User: How does this starting nanobody sit on its target, a bacterial Dabb family protein?

Target: MFTHVVLFWLKPGTPESARLALESDCTNLLGQIPGLKLISVGRPAMTPRDVVDNSYDIGLCTAFESSEGHDVYQKHPLHLDFISRNKAHWDRVRVVDFK

Nanobody: EVQLLESGGGLVQPGGSLRLSCAASGFTFSDHFMSWVRQAPGKGPEWVSGISADGSRTYYADSVQGRFTISRDNSKNTLYLQMNSLRAEDTAVYYCARPERYRDGGSTIVFGDYSRGQGTLVTVSS

Modelled complex:
């Protein structure tokens, strides 16, 4: 299984409507891409431990059978539209992939 | 029970056109993103095109962009694929597909497989 985690930091002043749109686009666009085993999107859970990084705004976790499924996902037209609709709000993006 | 019934396939010359239809029943069609998926002999499934629930957004694989047009009529529970400028590599069984989606609390979607019909064969041959 290939696991792909993305953390989004949004630009200062990004409205709640844009945050909701980013979350909604994860489920309604990315979630339609064939080959996904799992998709989860949400906000920091605010777990009260010093090692927890709560500094991001939106977290996205996706899983695939293999790295080939991830490669298809990255090039998929739905993924491209997700980026085009949301990228203007992104200040920083961090990606963690593991298997 | 979800049912998807594809039709409109056949034998066509290169450069020709076909219009595929998919009749949907057993679910609220207008609530679902829908896709066309094709499978050529000896190959795995290939996603071809997708359309949003209200029909306002359409998506295409690079291999069909500019030649195929996906559409839907939510009043008739029907999905369409207009295929123009057909090529030999378009030969496949075409399936209408409803991606399975579950909301498991909050914003999590747990995927299984997708629902599809028996398919309709498109053969592009000179």
């Amino acid at each position: 299984m290939f696991t792909h985690v993305v953390l989004f930091w949004l630009k200062p002043g990004t409205p709640e409507s844009a945050r909701l749109a980013l979350e909604s686009d994860c489920t309604n666009l990315l979630g339609q891409i064939p080959g996904l085993k799992l998709i989860s999107v949400g906000r920091p859970a605010m777990t009260p431990r010093d090692v927890v990084d709560n500094s991001y705004d939106i977290g996205l976790c996706t899983a695939f059978e293999s790295s080939e499924g991830h490669d298809v996902y990255q090039k998929h037209p739905l993924h491209l539209d997700f980026i085009s609709r949301n990228k203007a709000h992104w200040d920083r993006v961090r990606v963690v992939d593991f298997k | 029970e979800v049912q998807l019934l594809e039709s409109g396939g056949g034998l066509v010359q290169p450069g020709g056109s076909l219009r595929l239809s998919c009749a949907a029943s057993g679910f609220t069609f207008s609530d679902h993103f829908m896709s066309w998926v094709r499978q050529a002999p000896g190959k795995g499934p290939e996603w071809v095109s997708g359309i949003s629930a209200d029909g306002s957004r359409t998506y295409y694989a690079d291999s069909v962009q500019g030649r195929f047009t996906i559409s839907r009529d939510n009043s008739k529970n029907t999905l369409y694929l207009q295929m123009n400028s057909l090529r030999a590599e378009d030969t496949a069984v075409y399936y209408c597909a409803r991606p399975e989606r579950y909301r498991d609390g909050g914003s999590t979607i747990v995927f299984g497989d997708y629902s599809r019909g028996q398919g309709t064969l498109v053969t592009v041959s000179s």

Advisor: Numbering each chain sequentially, the binder's CDR3 lies along a target strand around Ile39, while its Phe33, Trp47 and Tyr59 meet a largely helical patch around Gln32, Pro77 and Leu78. All structures and outcomes here are computed, with no experiment behind them.

User: Taking the best design so far as the template, predict how threonine 108 to arginine affects complex formation.

Advisor: Thr108 touches and hydrogen-bonds to target Ser40. Complex formation is predicted to be disfavoured. No reliable pose emerges; arginine may be too long here.

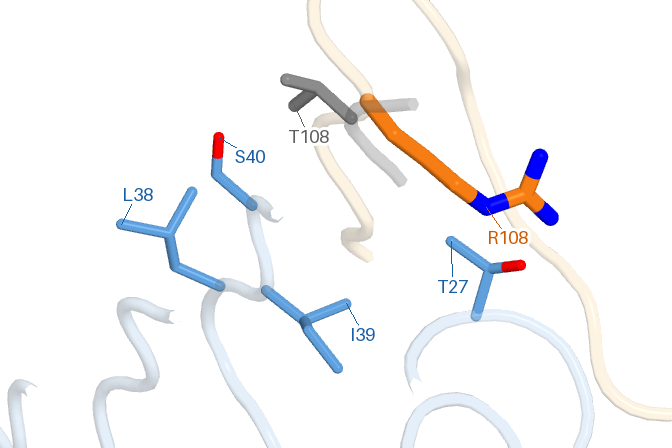
Threonine 108 to arginine near target Leu38 and Ser40, with the old side chain gray, the new orange and target residues blue. Each close-up shows one of several predicted models, with close polar atoms joined by dashes; the description keeps to bonds found in a majority of the models.

User: Is binding worse or better with tyrosine 59 to isoleucine plus threonine 108 to glutamine?

Advisor: Tyr59, in CDR2, rests against target Pro77, Leu78 and Asp81, hydrogen-bonding to the last; Thr108 bonds to target Ser40. Far worse, by prediction. The pose is uncertain, and either mutation could be responsible.

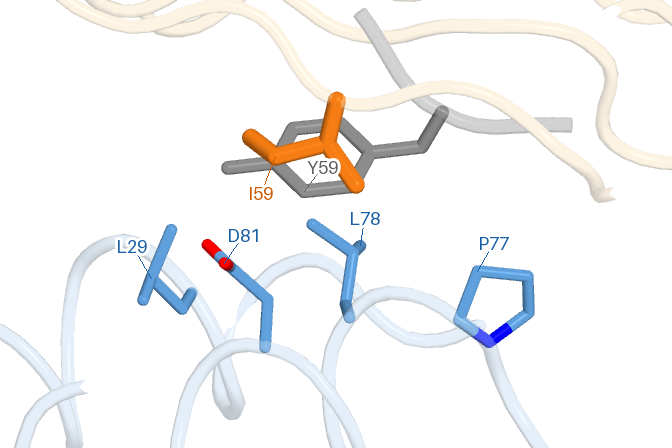
Tyrosine 59 to isoleucine beside target Pro77, Leu78 and Asp81.

User: Can you tell me whether binding gets worse or better with phenylalanine 33 to serine?

Advisor: Phe33, in CDR1, lies against target Gln32 and Leu78. Far worse is the prediction, with no dependable pose. Small, polar serine probably cannot bridge those residues as the ring does.

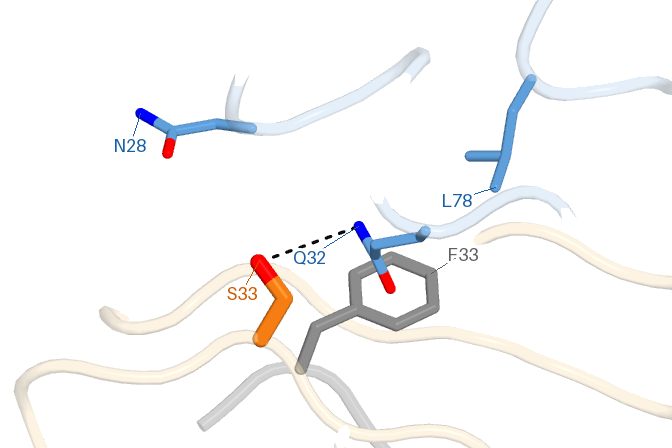
Phenylalanine 33 to serine near target Gln32 and Leu78.

User: Rate arginine 57 to lysine with isoleucine 109 to valine.

Advisor: Arg57, in CDR2, sits near the similarly charged target Arg85. Ile109 touches target Thr27 and Ile39, pairing backbones with the latter. Predicted to be harmful, leaving the placement unclear. Lysine keeps the positive charge, and the shorter valine may pack less well.

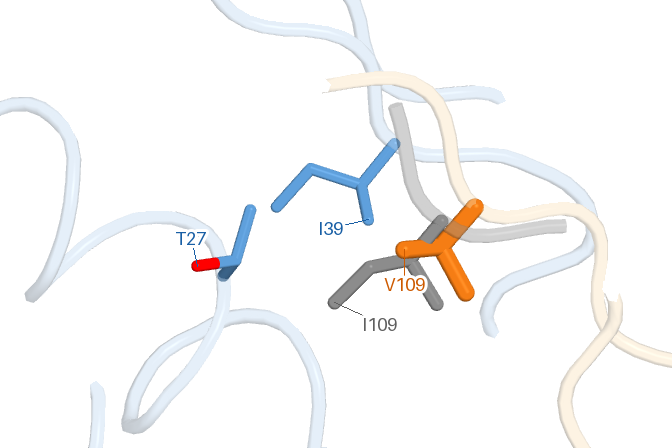
Isoleucine 109 to valine beside target Thr27 and Ile39.

User: What is your verdict on arginine 57 to leucine, phenylalanine 111 to tyrosine and tyrosine 114 to serine: help, hindrance or neither?

Advisor: Arg57 neighbours target Arg85, Phe111 contacts target Gly31, Leu36 and Ile39, and Tyr114 has no lasting partner. A predicted help, so this variant becomes the template.

Leu57 grazes target Leu29 and Arg85, and Ser114 stays unengaged. Tyr111 keeps the ring's contacts, adds target Lys37 and Leu38, hydrogen-bonds to the Gly31 backbone and pairs backbones with Lys37. Binder Arg101 gains a bond to the backbone of target Thr27. Less repulsion and fuller packing may both contribute, but no mutation is isolated.

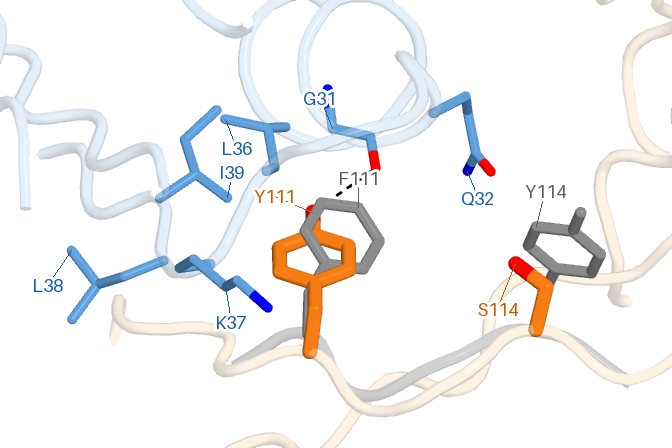
Phenylalanine 111 to tyrosine and tyrosine 114 to serine, with target Gly31, Lys37 and Ile39.

User: Predict how tyrosine 59 to leucine with serine 107 to methionine affects complex formation.

Advisor: Tyr59 bonds to target Asp81, while Ser107 touches target Val41 and hydrogen-bonds to its backbone. Complex formation is predicted to be strongly disfavoured, without a trustworthy pose. Leucine cannot supply tyrosine's hydrogen bond, and methionine may crowd the strand.

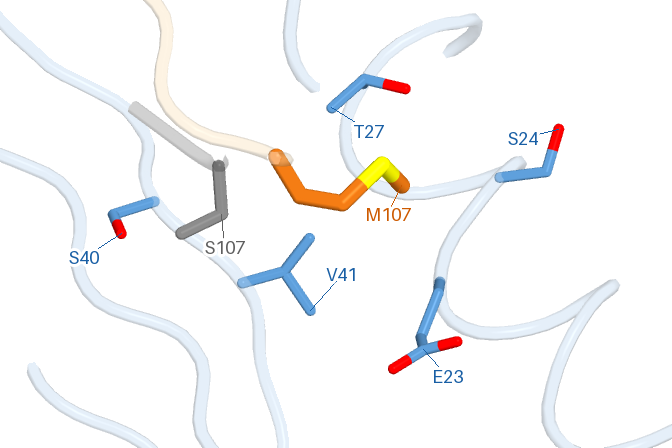
Serine 107 to methionine near target Thr27, Ser40 and Val41.

User: Is binding worse or better with proline 99 to lysine?

Advisor: Pro99, in CDR3, only brushes target Gln32. Better, by prediction, and Lys99 joins the template. It lies against target Gln32 and hydrogen-bonds to the backbones of Gly31, Ile33 and Leu36. Its long side chain probably brings an amino group to carbonyl oxygens that proline leaves unused. Meanwhile, binder Val110 replaces Tyr111 against target Leu38, and Arg101 loses its bond to target Thr27.

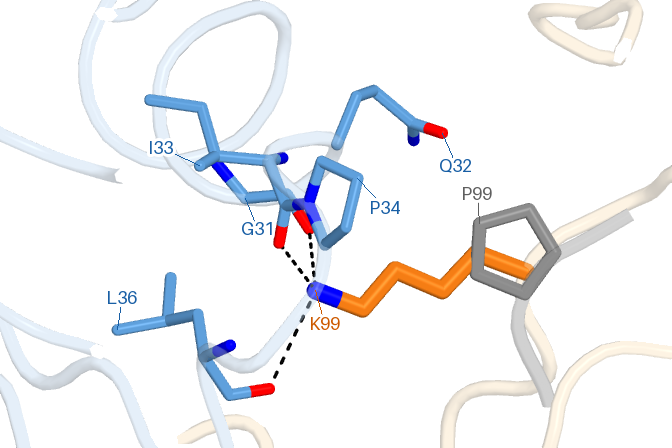
Proline 99 to lysine among target Gly31, Gln32, Ile33 and Leu36.

User: Does binding get worse or better with leucine 57 to aspartate plus tyrosine 59 to alanine?

Advisor: Leu57 skims target Leu29 and Arg85; Tyr59 now covers target Leu29 as well as Pro77, Leu78 and Asp81. Binding is expected to be far worse. No clear pose emerges, but any attraction between aspartate and target Arg85 seems insufficient to offset losing the ring.

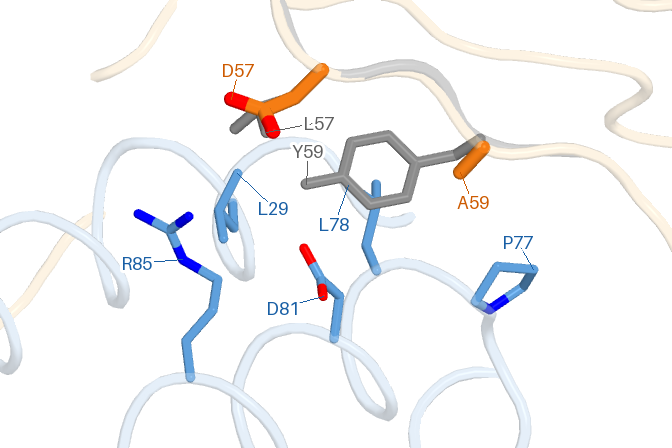
Tyrosine 59 to alanine and leucine 57 to aspartate, laid onto the earlier design's pose near target Asp81 and Arg85.

User: Rate tyrosine 59 to alanine alone.

Advisor: Tyr59 has those same partners, including its bond to target Asp81. Predicted to be very harmful. Ala59 reaches only target Leu78, which binder Trp47 now also touches. Losing the ring and hydroxyl appears sufficient for a large drop.

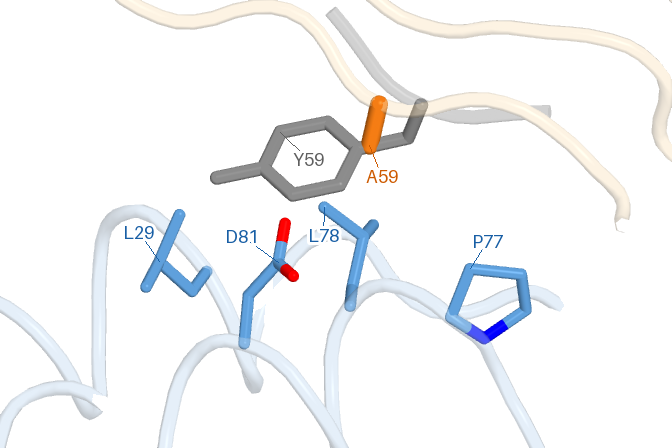
Tyrosine 59 to alanine beside target Leu29, Pro77, Leu78 and Asp81.

User: Help, hindrance or neither: tyrosine 59 to phenylalanine with lysine 99 to phenylalanine?

Advisor: Tyr59 hydrogen-bonds to target Asp81, and Lys99 to the target backbone around Ile33. A large predicted hindrance, with no settled pose. Phenylalanine's side chain can make none of those bonds, though the two losses cannot be separated.

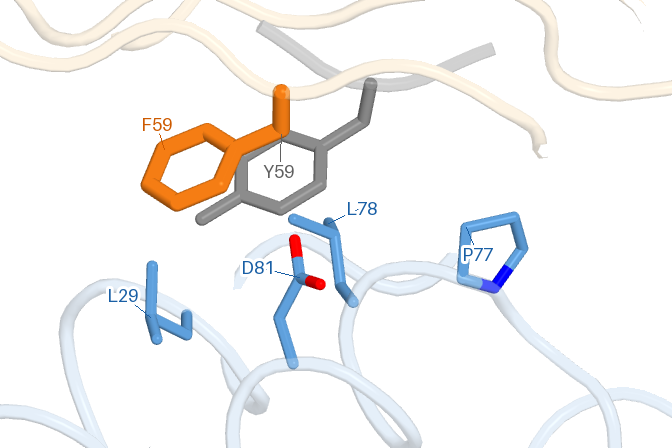
Tyrosine 59 to phenylalanine near target Pro77, Leu78 and Asp81.

User: Predict the effect of leucine 57 to tyrosine with tyrosine 111 to lysine.

Advisor: Leu57 lightly touches target Leu29 and Arg85; Tyr111 nestles among target Gly31, Leu36, Lys37 and Ile39. Complex formation is predicted to be strongly disfavoured. Tyr57 contacts and hydrogen-bonds to target Arg85, but Lys111 merely grazes target Lys37 and Leu38. Among other shifts, binder Trp47 loses target Pro77. Removing the ring at 111 probably outweighs the gains.

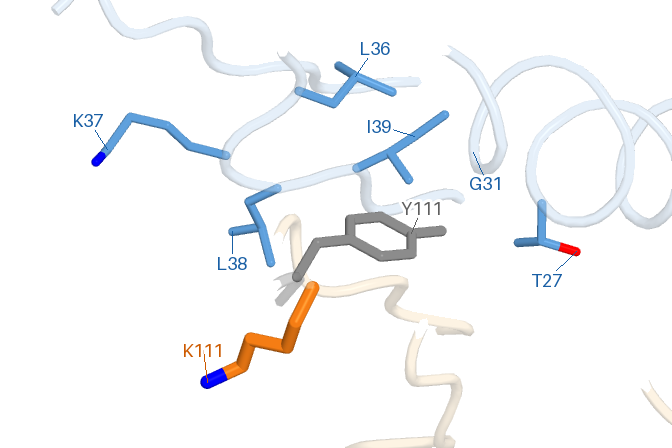
Tyrosine 111 to lysine among target Gly31, Leu36, Lys37 and Ile39.

User: Is binding worse or better with threonine 108 to histidine?

Advisor: Thr108 touches target Leu38 and Ser40, bonding to the serine. Worse, as modelled. His108 keeps only the Ser40 contact, without the bond. Binder Ser107 loses its backbone pairing with target Val41, and Ile109 its packing against target Ile39, suggesting that bulk unsettles this stretch.

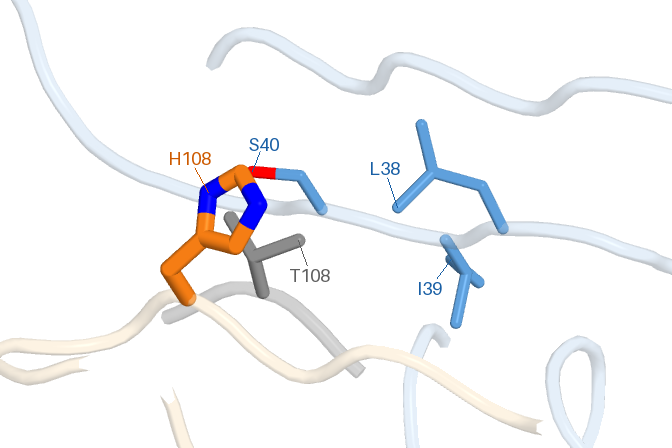
Threonine 108 to histidine beside target Leu38, Ile39 and Ser40.

User: Can you tell me how binding changes with leucine 57 to glutamine plus tyrosine 59 to lysine?

Advisor: Leu57 brushes target Leu29 and Arg85, while Tyr59 covers the patch around target Asp81. It is expected to get far worse, and the pose is unresolved. Lysine's charge might suit Asp81, but probably cannot replace a broad ring.

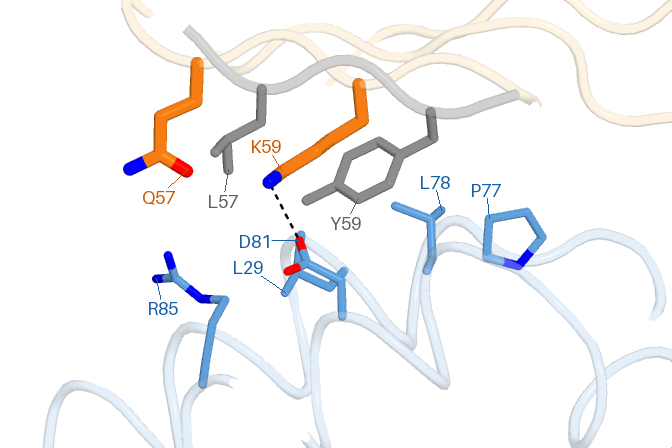
Tyrosine 59 to lysine and leucine 57 to glutamine near target Asp81 and Arg85.

User: Rate aspartate 54 to serine, threonine 108 to isoleucine and tyrosine 111 to lysine together.

Advisor: Asp54 has no stable contact, Thr108 bonds to target Ser40, and Tyr111 sits between target Gly31 and the strand. Predicted to be very harmful. Neither Ser54 nor Lys111 holds on to the target, and Ile108 touches target Thr27 instead. Binder Ser107 again loses its pairing with target Val41, so CDR3's grip probably loosens.

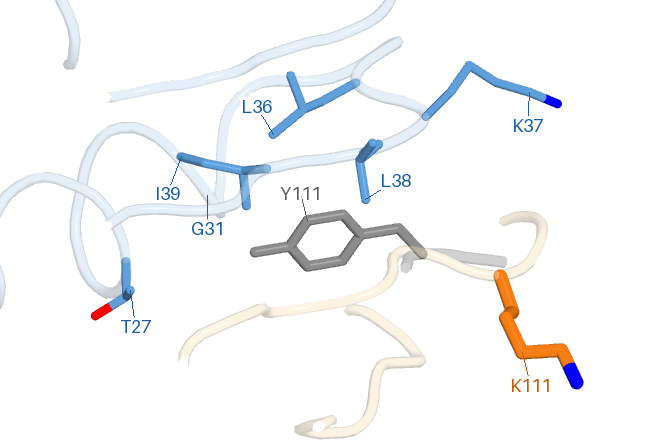
Tyrosine 111 to lysine near target Gly31, Leu36 and Ile39.

User: Your verdict on tyrosine 111 to phenylalanine with serine 114 to proline?

Advisor: Tyr111 lies against the strand and bonds to the backbone of target Gly31; Ser114 has no regular partner. A predicted help, and both mutations enter the template. Phe111 gives up that bond but keeps the packing and the backbone pairing with target Lys37, and adds Leu38. Binder Lys99 loses its bond to target Leu36. The hydroxyl thus seems dispensable. Pro114 stays unengaged and might stiffen the loop, but the contacts do not clearly explain the gain.

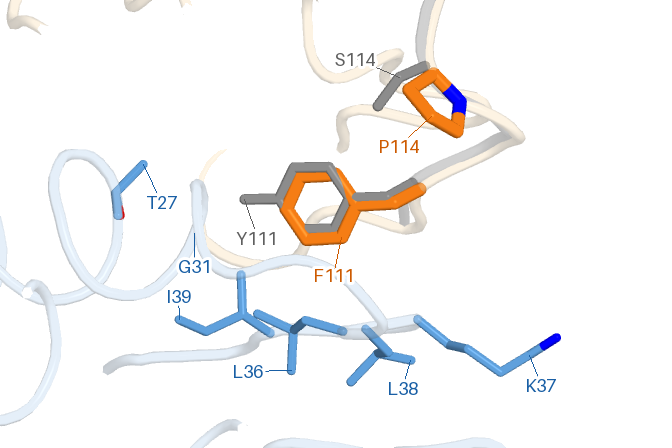
Tyrosine 111 to phenylalanine and serine 114 to proline, with target Gly31, Lys37 and Leu38.

User: Predict how tyrosine 59 to valine affects complex formation.

Advisor: Tyr59 contacts target Pro77, Leu78 and Asp81, bonding to the last. Complex formation is predicted to be strongly disfavoured. Val59 touches the same residues without the hydrogen bond. Despite contacts gained elsewhere, a small hydrophobic group appears inadequate here.

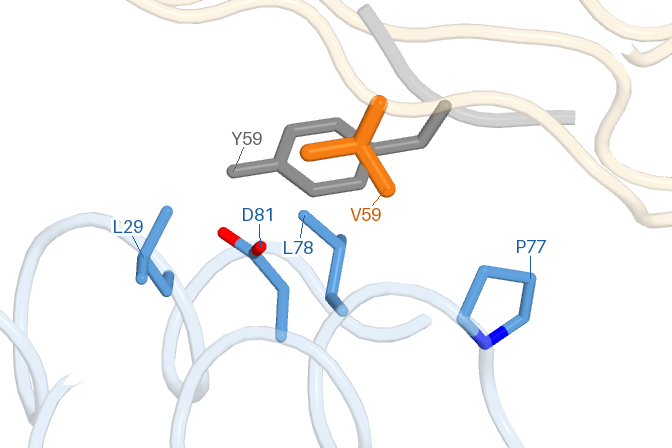
Tyrosine 59 to valine beside target Pro77, Leu78 and Asp81.

User: Which design ranks highest, and what does this target want?

Advisor: The current template, predicted to bind far better than the start: EVQLLESGGGLVQPGGSLRLSCAASGFTFSDHFMSWVRQAPGKGPEWVSGISADGSLTYYADSVQGRFTISRDNSKNTLYLQMNSLRAEDTAVYYCARKERYRDGGSTIVFGDPSRGQGTLVTVSS

It differs from the start by arginine 57 to leucine, proline 99 to lysine and tyrosine 114 to proline.

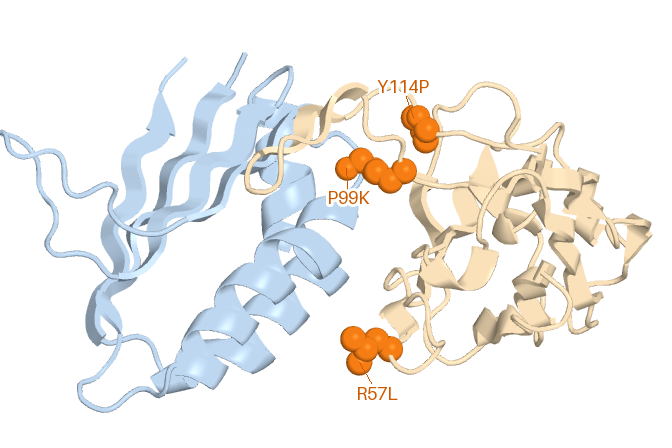
The whole final complex, target pale blue and binder pale orange, with side chains that differ from the start as orange spheres.

On the helical patch, the predictions favour aromatic binder residues: Phe33 across target Gln32 and Leu78, and Tyr59 bonding to target Asp81, alongside the unvaried framework Trp47. In CDR3 they favour Lys99 reaching the target backbone, small polar Thr108 at target Ser40, and phenylalanine or tyrosine at 111. With less certainty, since these change only in combination, they favour Ser107 and Ile109 along the strand, and uncharged Leu57 near target Arg85. They argue against replacing Tyr59, shrinking Phe33, adding bulk at 108 or putting lysine at 111.